# Mutating a nanobody against a HEPN domain-containing protein

Target, a HEPN domain-containing protein: MDLIKITPNKERARNILSMIALIEERIKLQNVEKMAALIISDYYEIIKELITAILLVDGYKTLSHKDLIDYVKEKYKEFSQHEISVLDNLRILRNRIAYEGFHIEKSHLSRNEYLFKSIIIKLRKILEEKGI

Starting nanobody (both chains are numbered sequentially, without an antibody scheme): QVQLQESGGGLVQAGGSLRLSCAASGSISRILSMGWYRQAPGKLRELVAAIFKVLGNLYADSVKGRFTISRDNAKNTVYLQMNSLKAEDTAVYYCNATVKRGGGDKEYWGQGTQVTVSS

Structure prediction before any mutation:
Amino acid sequence: MDLIKITPNKERARNILSMIALIEERIKLQNVEKMAALIISDYYEIIKELITAILLVDGYKTLSHKDLIDYVKEKYKEFSQHEISVLDNLRILRNRIAYEGFHIEKSHLSRNEYLFKSIIIKLRKILEEKGI
Amino acid sequence: QVQLQESGGGLVQAGGSLRLSCAASGSISRILSMGWYRQAPGKLRELVAAIFKVLGNLYADSVKGRFTISRDNAKNTVYLQMNSLKAEDTAVYYCNATVKRGGGDKEYWGQGTQVTVSS
Repeated sequence: MDLIKITPNKERARNILSMIALIEERIKLQNVEKMAALIISDYYEIIKELITAILLVDGYKTLSHKDLIDYVKEKYKEFSQHEISVLDNLRILRNRIAYEGFHIEKSHLSRNEYLFKSIIIKLRKILEEKGI
Repeated sequence: QVQLQESGGGLVQAGGSLRLSCAASGSISRILSMGWYRQAPGKLRELVAAIFKVLGNLYADSVKGRFTISRDNAKNTVYLQMNSLKAEDTAVYYCNATVKRGGGDKEYWGQGTQVTVSS
């Protein structure tokens, strides 16, 4: 895991939360029947940005999405091995959607959406405890 | 280091069935997903089916309802049950595994097994 030490930046972390709200609005407007792959990609983007915000408050940045997930695994005990596996699988799934054009059925989103939402709640709680 | 051993390909009549197997060995604890790709002559390799560690199964639209991917975790083996085979399913089928590594994810591939569907 390659971390770059920076000055902690709560202001930039708060700006990230404003951007996440726009992504959440986008999810609400999409047709789930046609847009499941894009909604999954948006969930991944929200999670990636929340973790990035946590790193900014902690005084770090990374160059890779894998290192973001590994940072959470190593530094935050709130996440089980199962939840870390969900994040790693979601990272790979998003890459397949983006580069291979793989279609995602609504039922796949329906089965897994609660896992993404649960992780988002935990990430937001961490940021709230840090004054974000 | 992950090794993938494929078996089960062959010649079958249209409407028939085949079952492919892919056994994984080596450093298998970090496998995040396994799946099957196929490549017909003159075409790009395409994803057919995947099984993720925790997110479940995915299928290409062209095989959905006809093919089933499954996993035996005790044997670290992934199966592709292919039913109602069509001429357009003729291809070399490759097993794939995606493994989490410190320097980035790494993909491993089997040698391929030929599936030929005759009319």

Nothing here was tested at the bench; all structures and binding outcomes are computed predictions.

## Round 1: D105N

D105N was predicted to make the nanobody bind far less tightly than the reference, the best design so far. Asp105 in CDR3 had formed a salt bridge with target Arg91, and the variant could not be placed reliably. Asparagine has a similar shape but is neutral, suggesting that the charge mattered.

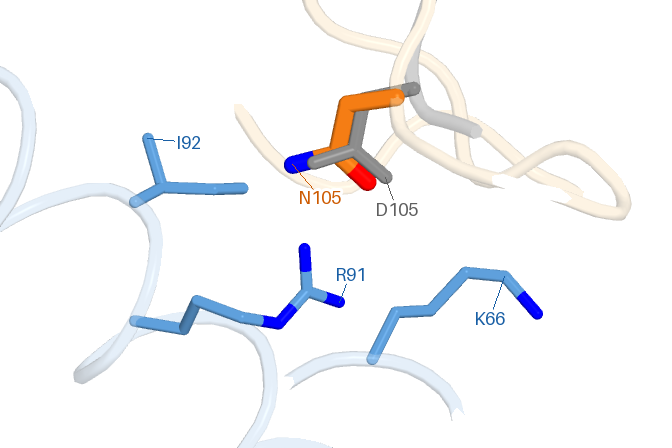
D105N beside target Lys66, Arg91 and Ile92, with the old side chain gray, the new one orange and target residues blue. Dashes in these pictures mark polar contacts in a single prediction; some don't hold up in repeat predictions, and the text doesn't count them.

## Round 2: L55G and Y59R

With L55G and Y59R, predicted binding dropped sharply. In CDR2, Leu55 had nestled against target Asn89, Leu90, Asn112 and Phe116, whereas Tyr59 only grazed target Phe102. No dependable complex emerged. Losing leucine's packing was the likelier cause, although the mutations were not separated.

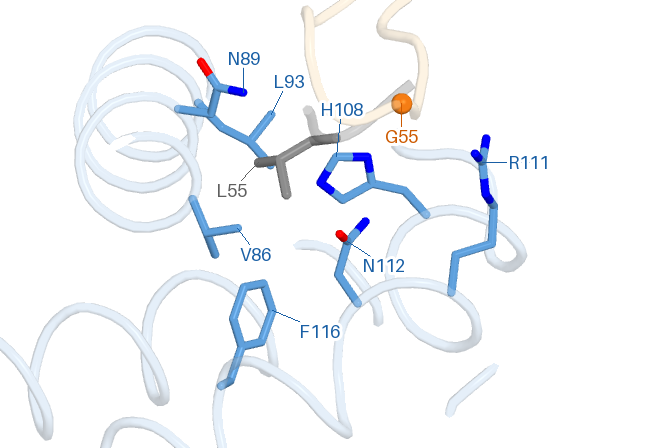
L55G near target Asn89, Asn112 and Phe116.

## Round 3: F52W, L55G, Y59F and G102R

The complex bearing F52W, L55G, Y59F and G102R was modelled as much looser, with an uncertain orientation. Besides removing leucine again, this set enlarged CDR2's Phe52, which had rested on target Asn89, Ile92 and Leu93. It also put a positive charge at CDR3 position 102, whose backbone had hydrogen-bonded to target Lys66.

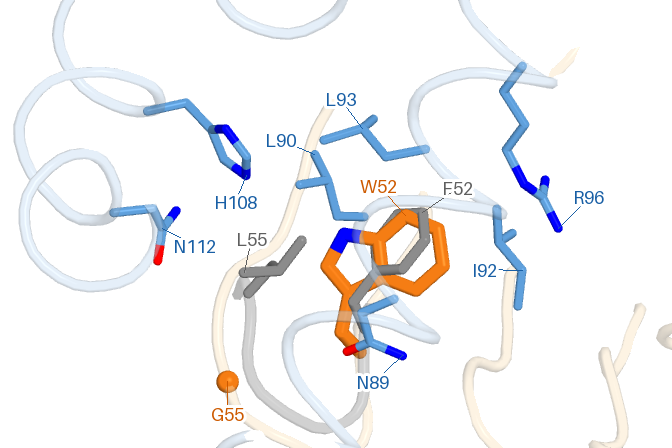
L55G and F52W overlaid on the earlier pose, near target Asn89, Ile92 and Leu93.

## Round 4: L58K

The L58K variant was predicted to be much the weaker binder and found no convincing placement. Leu58 in CDR2 had lain against target Phe102, Ile104 and His108, a largely nonpolar patch that probably could not accommodate a charged amine.

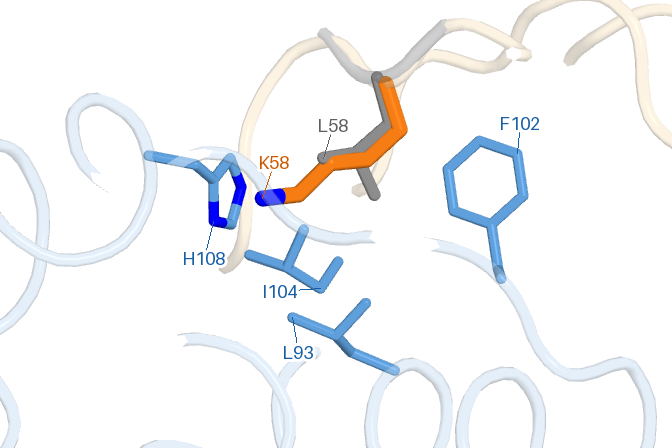
L58K overlaid on the earlier pose, near target Phe102, Ile104 and His108.

## Round 5: L55A

Given L55A, the model expected greatly diminished binding and offered no trustworthy complex. This mutation isolated position 55. Alanine retains the backbone groups that had hydrogen-bonded to target Asn89, His108 and Asn112, so the loss pointed to leucine's hydrophobic side chain.

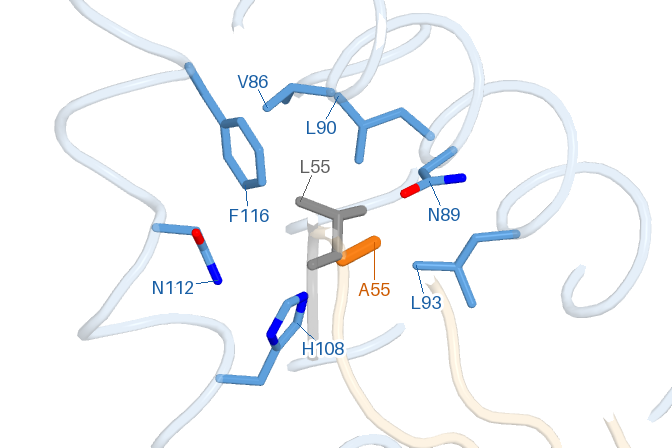
L55A near target Asn89, Leu90 and Phe116.

## Round 6: L58I

Put simply, L58I tightened predicted binding, and it became the reference. Isoleucine kept leucine's contacts with target Phe102, Ile104 and His108 and also reached Leu93. Branching closer to the backbone apparently fitted this patch better while preserving the nonpolar character that lysine had disrupted.

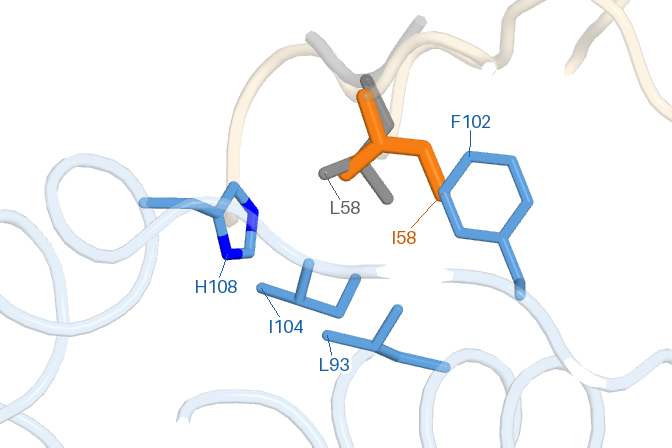
L58I beside target Leu93, Phe102, Ile104 and His108.

## Round 7: K53S and R101T

Making K53S and R101T raised predicted binding, and both were carried forward. Ser53 in CDR2 kept the backbone hydrogen bond to target Asn89 and added one through its hydroxyl. Thr101 in CDR3 preserved the backbone bond to target Lys66, while binder Val54 lost touch with target His82. The added bond may have helped, as may removing positive charge near Lys66.

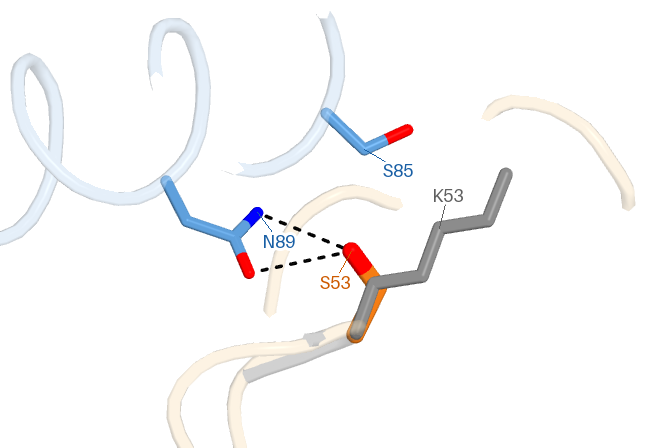
K53S beside target Ser85 and Asn89.

## Round 8: L32M and V54Y

The complex with L32M and V54Y was predicted to be about as tight as the reference, which was retained. Met32 in CDR1 kept leucine's packing against target Asp88 and Ile92 and extended it to Asn89. Tyr54 in CDR2 covered target Ser85, Val86 and Asn89, as valine had. Modest packing gains elsewhere may have been offset by binder Ser53 losing its side-chain bond to Asn89.

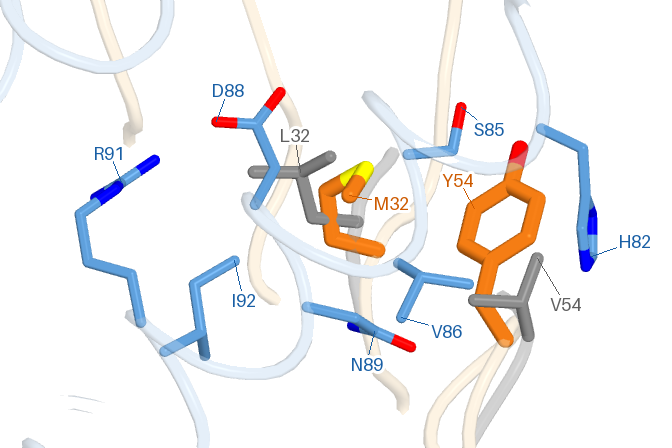
V54Y and L32M near target Ser85, Val86, Asp88, Asn89 and Ile92.

## Round 9: V54L and G104P

The V54L and G104P variant was a far weaker binder in the model. Leu54 traded packing on target Asn89 for His82, and binder Leu32 and Leu55 lost their backbone bonds to Asn89. Pro104 in CDR3 gave up glycine's faint contact with target Lys66. Either repacking CDR2 or stiffening CDR3 could have been responsible.

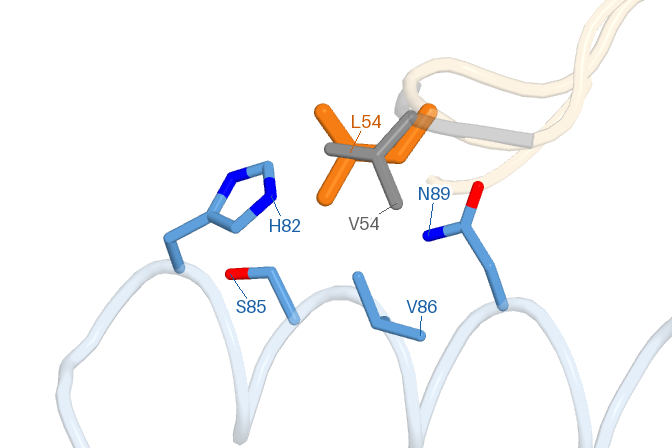
V54L near target His82, Ser85, Val86 and Asn89.

## Round 10: L32Y, V54Q, N96Q and E107Y

Given L32Y, V54Q, N96Q and E107Y, expected binding was greatly reduced, and the nanobody shifted on the target. Gln54 gained a hydrogen bond to target His82, but Tyr32 lacked leucine's backbone bond to target Asn89. In CDR3, Gln96 still bonded to target Arg96, whereas Tyr107 forfeited glutamate's salt bridge to it, one plausible cost among several.

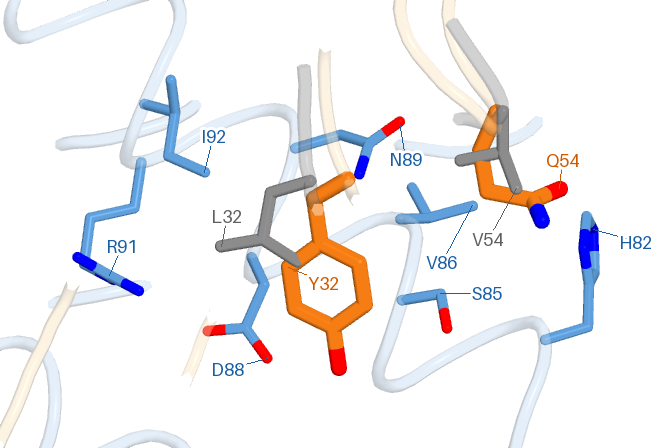
V54Q and L32Y near target His82, Asp88, Asn89 and Ile92.

## Round 11: S33A and L55Y

S33A and L55Y made predicted binding much looser and left the placement unresolved. Ser33 in CDR1 had only brushed target Ile92, so suspicion fell on position 55. Its site seemed to need leucine's shape, with alanine too small and tyrosine perhaps too bulky.

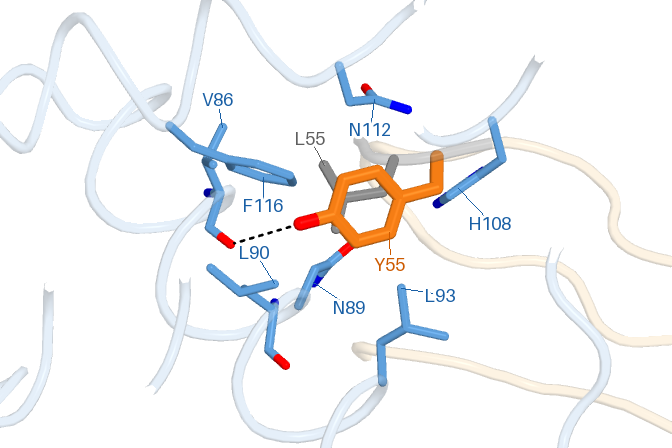
L55Y near target Leu90, Asn112 and Phe116.

## Round 12: L32A, V54A, N57I and K100V

With L32A, V54A, N57I and K100V, predicted binding went up, and all four entered the reference. Ala32 largely withdrew from the target, Ala54 kept target Ser85, Val86 and the backbone bond to Asn89, and CDR2's Ile57 merely skimmed target His108 and Arg111.

In CDR3, Val100 still touched target Asp88 but gave up lysine's salt bridges to Asp70 and Asp88. It also removed a positive charge near target Lys73. Reduced repulsion may have helped, but the contacts did not readily explain the gain.

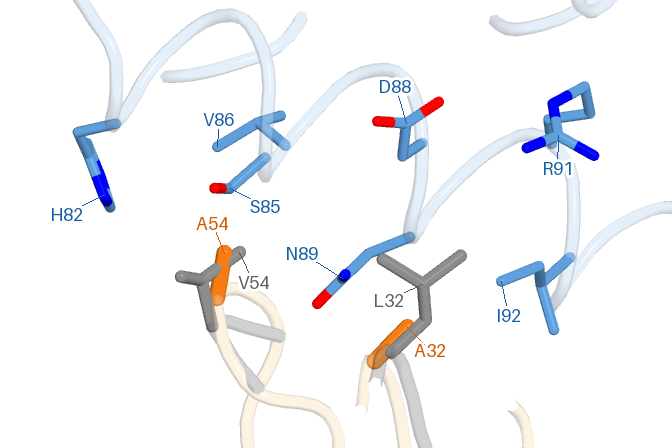
V54A and L32A near target Ser85, Val86, Asn89 and Ile92.

## Round 13: A32V, M34V, A54L and G102D

The complex carrying A32V, M34V, A54L and G102D was predicted to be looser. Val32 and Leu54 added packing, binder Asp102 formed a salt bridge with target Lys73, and CDR1 position 34 stayed out of contact. However, binder Phe52 and Leu55 lost, respectively, packing and a backbone bond at target Asn89. Leu55 had also lost that bond in round 9, hinting that Leu54 disturbed the loop.

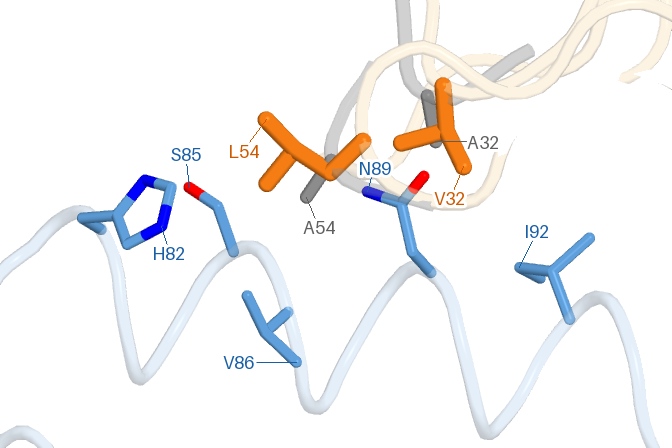
A54L and A32V near target His82, Val86, Asn89 and Ile92.

## Round 14: F52Y, S53E, T98S and D105Q

The F52Y, S53E, T98S and D105Q variant was computed to be far weaker. Tyr52 gained a hydrogen bond to target Arg96, and Glu53's side chain bonded to target Ser85 instead of Asn89. In CDR3, Ser98 lost threonine's bond to Arg96 and most of its contact with target Ile92. Gln105 reduced the salt bridge with target Arg91 to a hydrogen bond, echoing the charge loss of round 1.

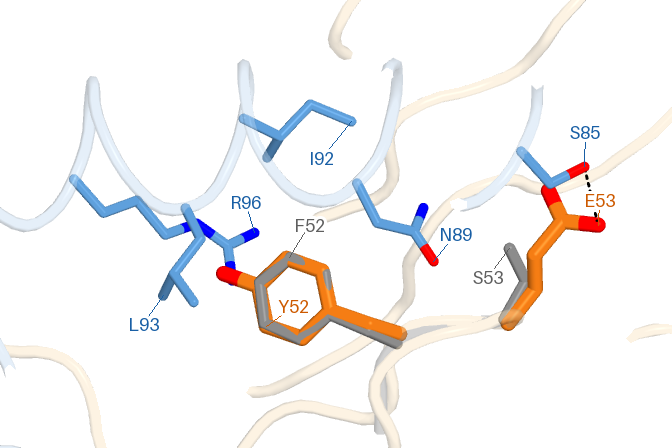
F52Y and S53E near target Ser85, Asn89 and Arg96.

## Round 15: R30W, L55T, T101W and E107W

Given R30W, L55T, T101W and E107W, the model expected much poorer binding and could not settle on a complex. Trp30 in CDR1 removed a positive charge near target Lys66 and Lys73, and Trp101 added bulk where threonine's backbone had held Lys66. Any benefit was probably outweighed by losing binder Leu55 and the Glu107 salt bridge to target Arg96.

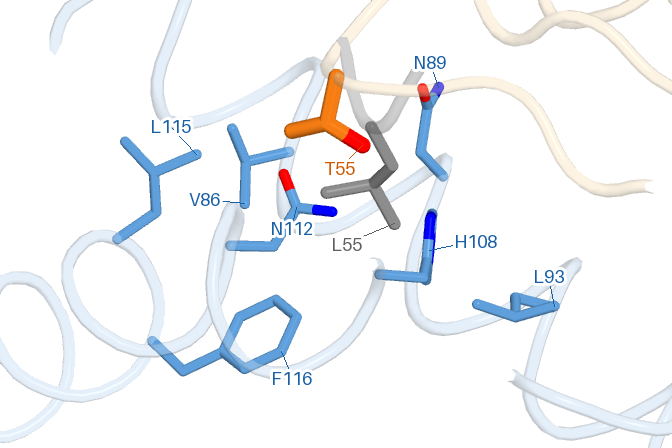
L55T overlaid on the earlier pose, near target Asn89, Asn112 and Phe116.

## Round 16: A54V, L55D, G56A and Y59L

A54V, L55D, G56A and Y59L, all in CDR2, greatly loosened predicted binding. Ala56 met target His108, and Leu59 made a backbone bond with target His103. However, Val54 lacked the bond to target Asn89, Asp55 replaced leucine's contacts with only a backbone bond to target Arg111, and framework Tyr37 released target Glu100. A carboxylate probably suited leucine's hydrophobic site poorly.

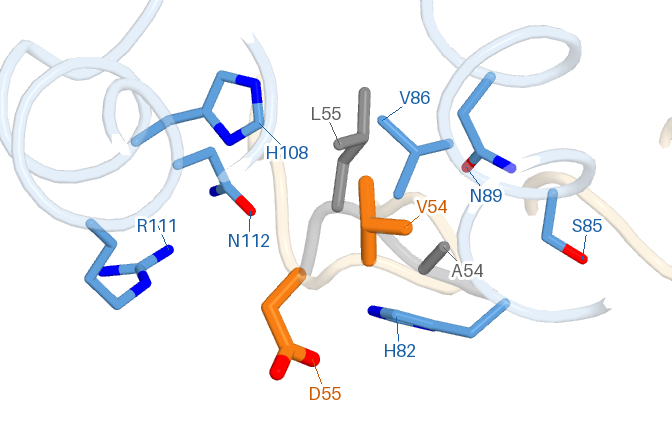
L55D and A54V near target Val86, Asn89, Arg111 and Asn112.

## Round 17: S33W, F52V, A54V and V100W

With S33W, F52V, A54V and V100W, predicted binding went down. Trp33 reached target Ile92, Arg96 and Phe102, Val54 added His82, and Trp100 added Lys66. Val52, however, kept only target Leu93 of phenylalanine's partners, and binder Ser53 and Leu55 lost backbone bonds to target Asn89. The extra packing apparently could not compensate for a loosened CDR2.

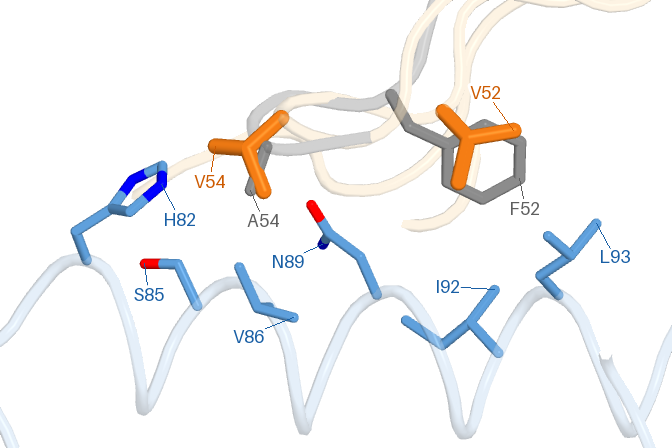
A54V and F52V near target Val86, Asn89, Ile92 and Leu93.

## The best design and what the target wants

The round 12 design, combining L32A, K53S, V54A, N57I, L58I, K100V and R101T, was the best overall. Its interface was confidently modelled, and it was predicted to bind far better than the starting nanobody.

Its sequence: QVQLQESGGGLVQAGGSLRLSCAASGSISRIASMGWYRQAPGKLRELVAAIFSALGIIYADSVKGRFTISRDNAKNTVYLQMNSLKAEDTAVYYCNATVVTGGGDKEYWGQGTQVTVSS

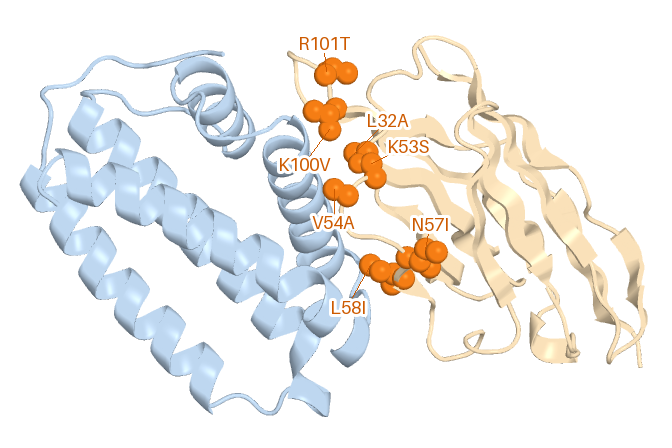
The final complex, with the target pale blue, the nanobody pale orange and side chains that differ from the start as orange spheres.

The predictions favor a CDR2 fitted closely around target Asn89. That meant binder Leu55 against target Leu90 and Phe116, Ile58 on the nonpolar patch around target Leu93 and Phe102, and Phe52 over target Ile92. Small Ser53 and Ala54 supplied hydrogen bonds to Asn89, although their benefits were never isolated.

In CDR3, the predictions favor acidic Asp105 and Glu107 opposite target Arg91 and Arg96, with binder Asn96 and Thr98 also bonding to that second arginine. Framework Tyr37, Leu47 and Lys64, never mutated, met target Glu100, Phe102 and Glu105.

The predictions argue against replacing binder Leu55, placing lysine at 58 or neutralizing Asp105. They also argue against adding contacts at the expense of the backbone bonds to target Asn89.